Target, an IS200/IS605 family transposase from bacteria: MKKKFATKGRSVSGLKAHLVLTTKYRCKVFTSDMLNELHDIFADLMEKWDGDLVEFNGEADHIHLLFQYHPDVPLSNLVNNLKSVSSRKLRQQFSEELDKIYSKNVVWNSSYFIASCGGVTINQLKKYIENQDRPAG

Starting minibinder: DDENYESLVIVTIVLYLLYIFVKRKDKKKLESFFKWLKENNVDVEINASSEEEFESAVLIALKEVEKLQ

All structures, and all gains, losses and unchanged outcomes in binding, were computed rather than measured.

## Mutant 1: V65K

Val65, in the binder's third helix, only grazed target His64. V65K was predicted to weaken binding greatly, and the starting design remained the running best. The mutant could not be placed on the target with confidence, so its contacts offered no explanation. A long, charged side chain may have been hard to accommodate at this nonpolar position.

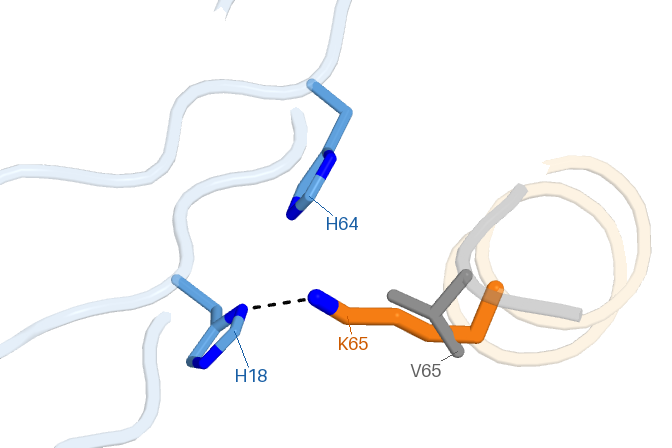
V65K beside target His18 and His64, with the old side chain in gray, the new one in orange and target residues in blue. Here and below, any dashes link polar atoms that lie close in one sampled model; the description keeps to bonds found in a majority of the models.

## Mutant 2: V14N

V14N replaced a valine in the binder's first helix that rested against Leu125 of a target helix. Computed binding went down, and the substitution was dropped. No reliable bound arrangement emerged. Asparagine is close to valine in size, but its amide needs hydrogen-bond partners, which probably made it a poor match for a leucine side chain.

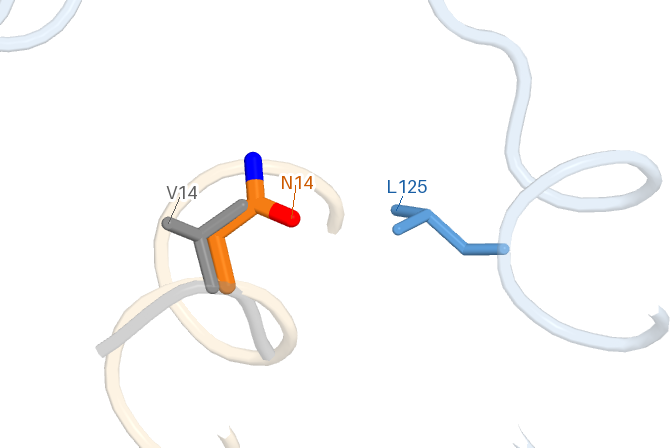
V14N shown with target Leu125.

## Mutant 3: E45I

E45I altered the binder's strand, where Glu45 lay against target Tyr112, hydrogen-bonded to it and paired through its backbone with target Ile114. The predicted effect was positive, and this mutant became the running best. Ile45 kept the backbone bond and packed against both target side chains, while binder Asn47 gained a hydrogen bond to the backbone of target Ser110. A nonpolar, β-branched residue suits a strand, and this, with the added packing, probably outweighed the lost bond to the tyrosine.

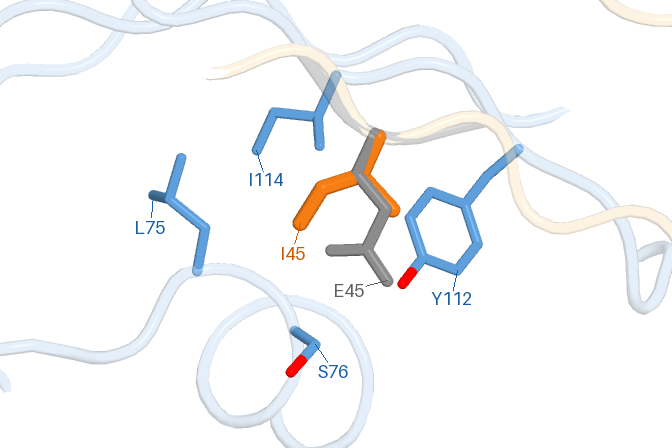
E45I among target Leu75, Ser76, Tyr112 and Ile114.

## Mutant 4: V11I

In the binder's first helix, Val11 sat against target His18 and Phe113. V11I, which added a single carbon, was predicted to weaken binding and was not kept. The isoleucine retained both partners and also reached target Ala115 and Cys117. These contacts did not explain the decline, although the larger side chain may have crowded a space that valine already filled.

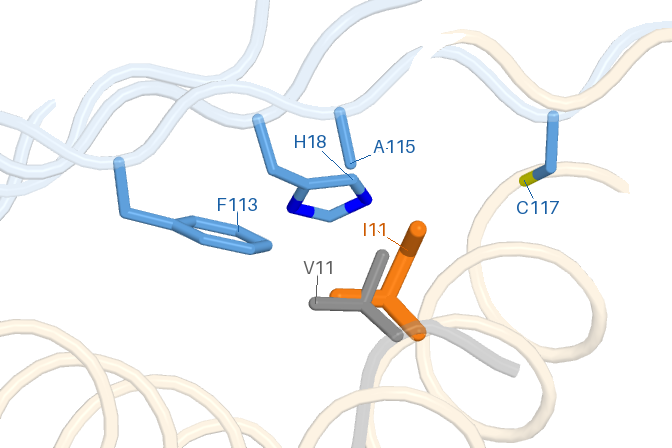
V11I with target His18, Phe113, Ala115 and Cys117.

## Mutant 5: L17V, K29Q, I45H, L68A

This mutant combined L17V, K29Q, I45H and L68A. Binder Leu17 had packed against target Tyr128 and Ile129, and binder Lys29, in the second helix, had brushed target Tyr128 and Gln132. Binder Ile45 had covered target Tyr112 and Ile114, and binder Leu68 had met target Asn57 and His64. Computed binding fell, and none of the four was retained.

Gln29 formed a hydrogen bond to target Gln132, but Val17 lost target Tyr128, His45 lost target Tyr112, and Ala68 kept only a faint contact with target His64. Reduced packing was a plausible cause, though no single substitution could be blamed.

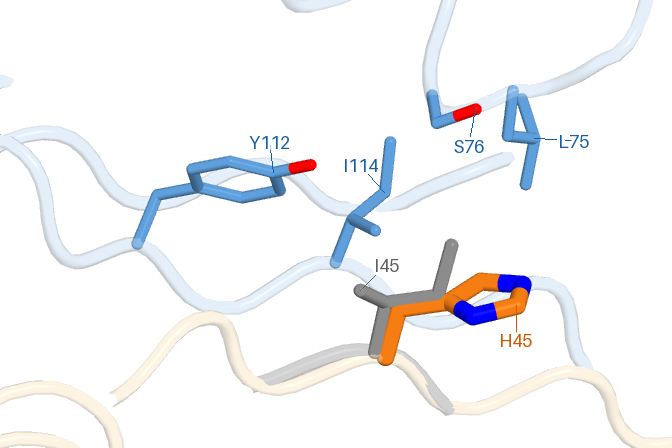
I45H near target Leu75, Ser76, Tyr112 and Ile114.

## Mutant 6: N47K

Asn47 of the binder's strand hydrogen-bonded to the backbone of target Ser110 and met target Tyr112 through both packing and backbone pairing. N47K was predicted to strengthen binding and joined E45I in the running best. Lys47 gave up the Ser110 bond, preserved both interactions with Tyr112 and lay against target Ser111. No salt bridge appeared, so the benefit may have come from lysine's long aliphatic stem more than from its charge.

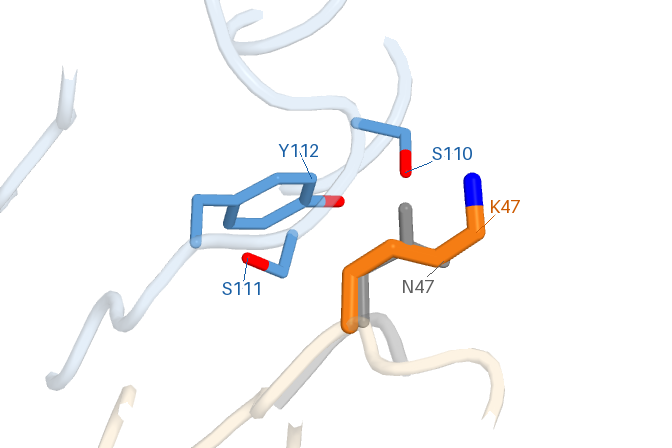
N47K alongside target Ser110, Ser111 and Tyr112.

## Mutant 7: I45M

I45M changed the binder strand residue that now contacted target Ser76, Tyr112 and Ile114. The predicted effect was negative, so Ile45 stayed. Methionine maintained the backbone pairing and reached target Leu75, but left Tyr112, and binder Lys47 no longer rested on target Ser111. Together with the glutamate result, this suggested that the position favored isoleucine's branched shape as well as its hydrophobicity.

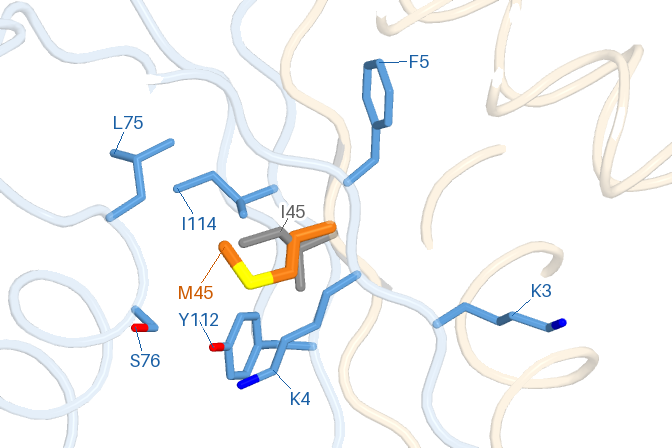
I45M with target residues including Leu75, Ser76, Tyr112 and Ile114.

## Mutant 8: S7M

Ser7, in the binder's first helix, formed a hydrogen bond with target His18. With S7M, computed binding dropped sharply, and the running best was unchanged. Methionine spread over target Lys16, Ala17, His18 and Leu66 without replacing that bond, and binder Leu68 lost its packing against target Asn57. The bulky side chain probably both removed a useful polar interaction and disturbed the seating of the helix.

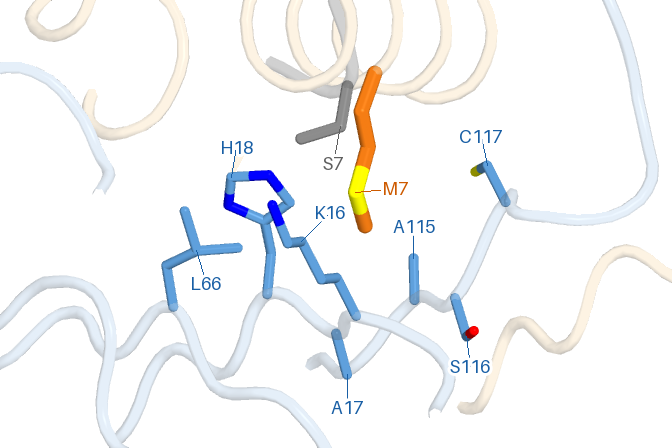
S7M surrounded by target residues including Lys16, Ala17, His18 and Leu66.

## Mutant 9: E3M, I10A, N41D, K67R

E3M, I10A, N41D and K67R were made together. Ile10 of the binder's first helix had nestled among target Cys117, Val120, Thr121, Ile122 and Leu125, and binder Lys67 had formed a salt bridge with target Glu59. Binder Glu3 had only skimmed target Lys16, as binder loop residue Asn41 had target Ser116 and Gly119. The set was predicted to weaken binding and was discarded.

Ala10 barely reached the target, Met3 had no stable partner, Asp41 stayed peripheral and Arg67 preserved the salt bridge. Other contacts shifted: binder Asn40 gained a hydrogen bond to target Gln124, while binder Ser7 lost its bond to target His18. Removing the bulk of Ile10 was a likely contributor, but was not tested alone.

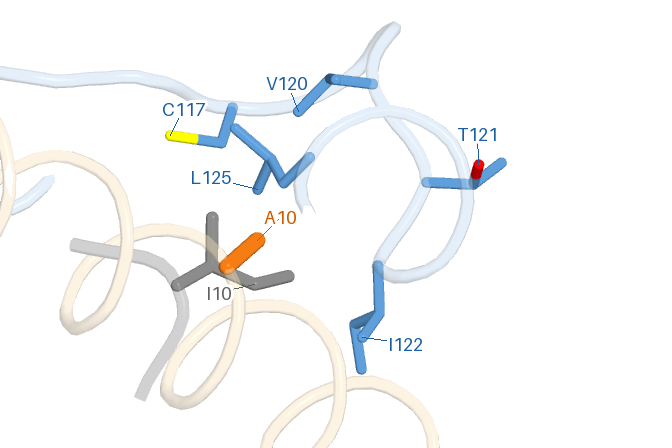
I10A facing target Cys117, Val120, Thr121, Ile122 and Leu125.

## Mutant 10: L15A

L15A shortened a leucine in the binder's first helix that leaned on target Phe113. The predicted effect was strongly negative, and Leu15 was retained. Alanine made only marginal contact with the aromatic ring. The leucine's reach appeared necessary to cover this hydrophobic part of the target strand, and it may also have supported the binder's own fold.

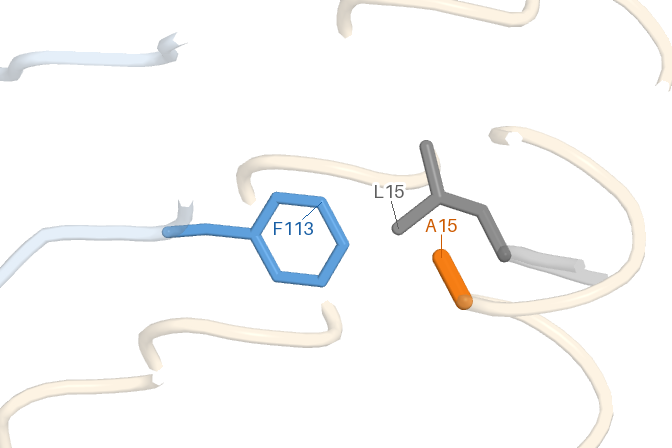
L15A opposite target Phe113.

## Mutant 11: I46V

Ile46 also contacted target Phe113, in this case from the binder's strand. Computed binding went up with I46V, which was carried forward with E45I and N47K. Valine still packed against Phe113, so the contacts did not account for the gain. The smaller side chain may have fitted more easily while keeping the β-branching that favors a strand.

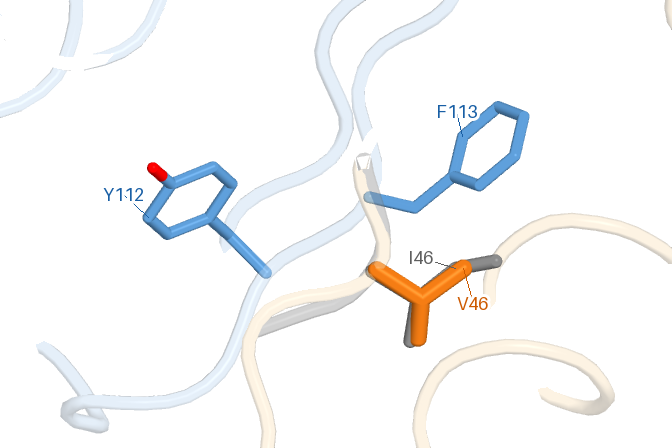
I46V next to target Tyr112 and Phe113.

## Mutant 12: S7M

S7M was made again, now in the design carrying Val46, where binder Ser7 still hydrogen-bonded to target His18. It was predicted to weaken binding severely and was rejected. Met7 contacted target Lys16, Ala17, His18 and Ser116, but the hydrogen bond disappeared, as did the packing of binder Leu8 on target His18 and of binder Val11 on target Cys117. These neighboring losses suggested that methionine displaced the helix.

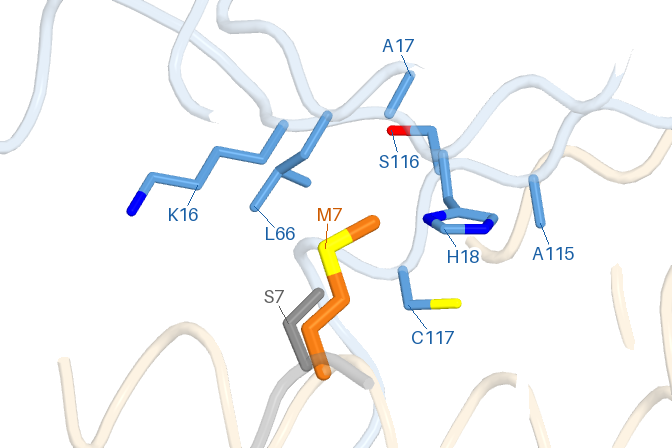
S7M in the Val46 design, with target residues including Lys16, Ala17, His18 and Ser116.

## Mutant 13: S7N

S7N exchanged the binder serine bonded to target His18 for a larger polar residue. Computed binding declined, and serine was kept. Asn7 also hydrogen-bonded to His18, yet binder Asn4, Leu8 and Val11 lost their packing against target Leu66, His18 and Phe113, respectively. New contacts elsewhere, including a hydrogen bond from binder Ser56 to target Arg26, evidently did not compensate. Asparagine cost less than methionine, consistent with a site that favored both hydrogen bonding and small size.

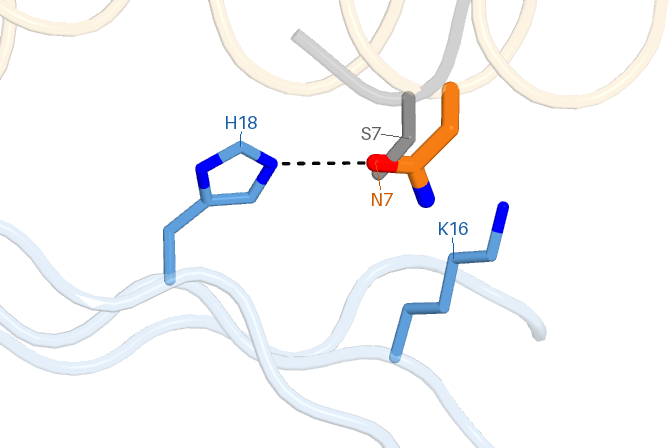
S7N beside target Lys16 and His18.

## Mutant 14: N41G

Asn41, in the loop before the binder's strand, made only glancing contacts with target Arg10, Ser116 and Gly119. N41G left computed binding essentially unchanged and was not adopted here. Glycine lay loosely near target Ser116, Gly118 and Gly119. The asparagine side chain therefore seemed to contribute little in this design.

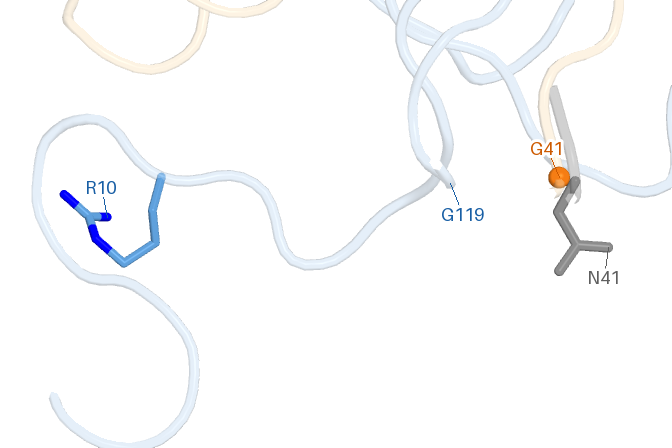
N41G near target Arg10 and Gly119.

## Mutant 15: L68F

L68F enlarged the residue near the end of the binder's third helix that rested on target Asn57 and His64. The predicted effect was negative, leaving Leu68 in place. Phenylalanine kept both partners and extended to target Glu55 and Leu66. The wider contact did not explain the loss, but a rigid ring may have fitted this partly polar surface less well than leucine.

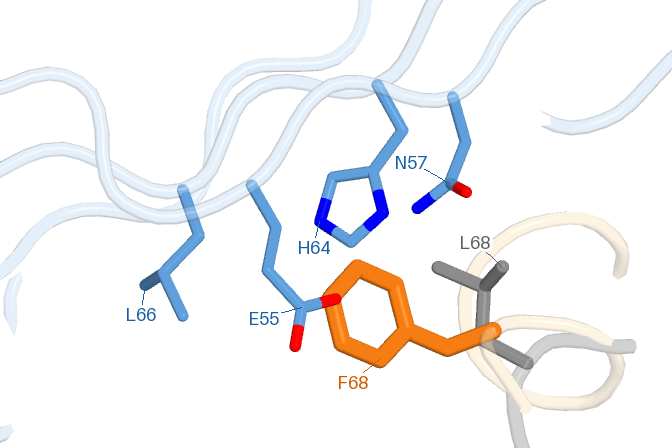
L68F against target Glu55, Asn57, His64 and Leu66.

## Mutant 16: S7N, S32Y, V42T, D43Y

Here S7N was accompanied by S32Y, V42T and D43Y. Binder Ser7 had bonded to target His18, and Ser32 of the binder's second helix had lightly touched target Tyr128. In the binder's strand, Val42 had packed against target Cys117 and Val120, and Asp43 had paired with the backbone of target Ser116. Computed binding fell steeply, and all four were dropped.

Asn7 lost the His18 bond, and nearby packing by the first helix loosened. Tyr32 settled against target Tyr128, Thr42 added a hydrogen bond to the backbone of target Val120, and Tyr43 kept the strand pairing. S7N probably contributed, having been unfavorable alone, but the larger decline could not be assigned to any one substitution.

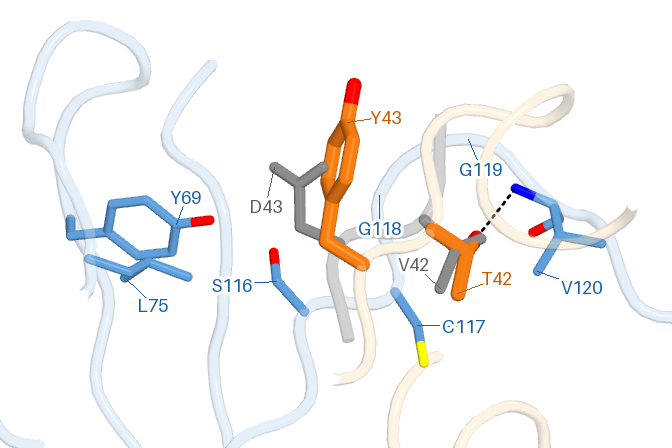
V42T and D43Y with target residues including Ser116, Cys117 and Val120.

## Mutant 17: N4D, L17Q, N41G, E64V

This mutant carried N4D, L17Q, N41G and E64V. In the binder's first helix, Asn4 had hydrogen-bonded to target Lys16 and touched target Leu66, while Leu17 had contacted target Tyr128 and Ile129. Binder Asn41 had been peripheral. Glu64, in the binder's third helix, had packed against target His62 and His64 and hydrogen-bonded to the former, but lay close to the similarly charged target Glu59. The combination was predicted to strengthen binding and became the running best.

Asp4 formed a salt bridge with target Lys16, and Val64 packed against target Val20 and His62. Gln17 retained only target Ile129. Binder Gly41 and Asn40 made backbone hydrogen bonds with target Gly118 and Val120, respectively, although binder Ile10 and Val11 lost some packing. Better charge matching and longer backbone pairing were plausible reasons for the gain. No substitution could be credited individually, and N41G alone had been neutral.

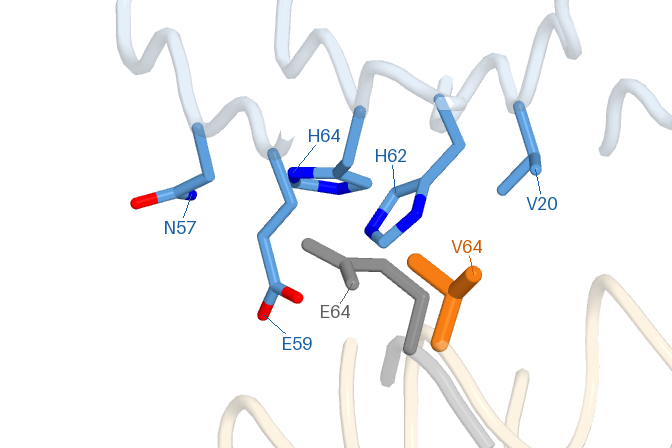
E64V among target Val20, Asn57, Glu59, His62 and His64.

## The final design

The best design overall was mutant 17, which carried N4D, L17Q, N41G, E45I, I46V, N47K and E64V. Its predicted binding was far stronger than that of the start, and its interface was modelled with confidence.

Final sequence: DDEDYESLVIVTIVLYQLYIFVKRKDKKKLESFFKWLKENGVDVIVKASSEEEFESAVLIALKVVEKLQ

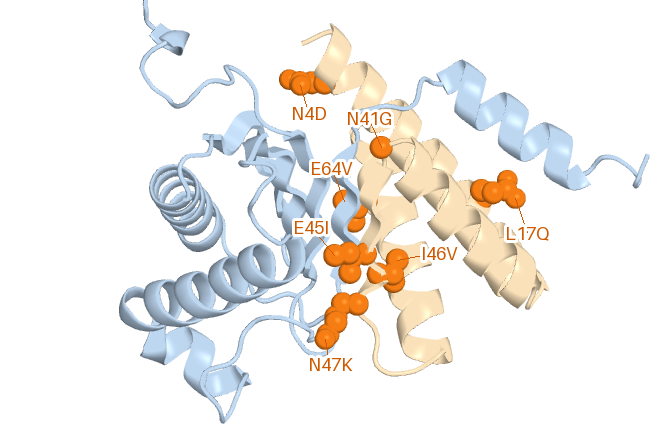
The final complex, with the target in pale blue, the binder in pale orange and side chains that differ from the start as orange spheres.

The predictions favored a binder strand whose backbone, at positions 43, 45 and 47, paired with target Ser116, Ile114 and Tyr112. Along it, they preferred isoleucine to glutamate or methionine at 45, valine to isoleucine at 46, and lysine to asparagine at 47. In the binder's first helix, they favored a small hydrogen-bonding serine at 7 for target His18, a compact valine at 11 and a full-length leucine at 15 for target Phe113, and a nonpolar valine at 14 for target Leu125. Binder Ile10, Phe33 and Trp36 supplied further hydrophobic cover between target Val120 and Tyr128.

With less direct support, the predictions favored an acid at binder position 4 facing target Lys16, a base at 67 facing target Glu59, and an uncharged residue at 64. They disfavored lysine at 65, asparagine at 14, truncation at 15 and extra bulk at 7, 11 or 68, even when the larger side chain touched more of the target.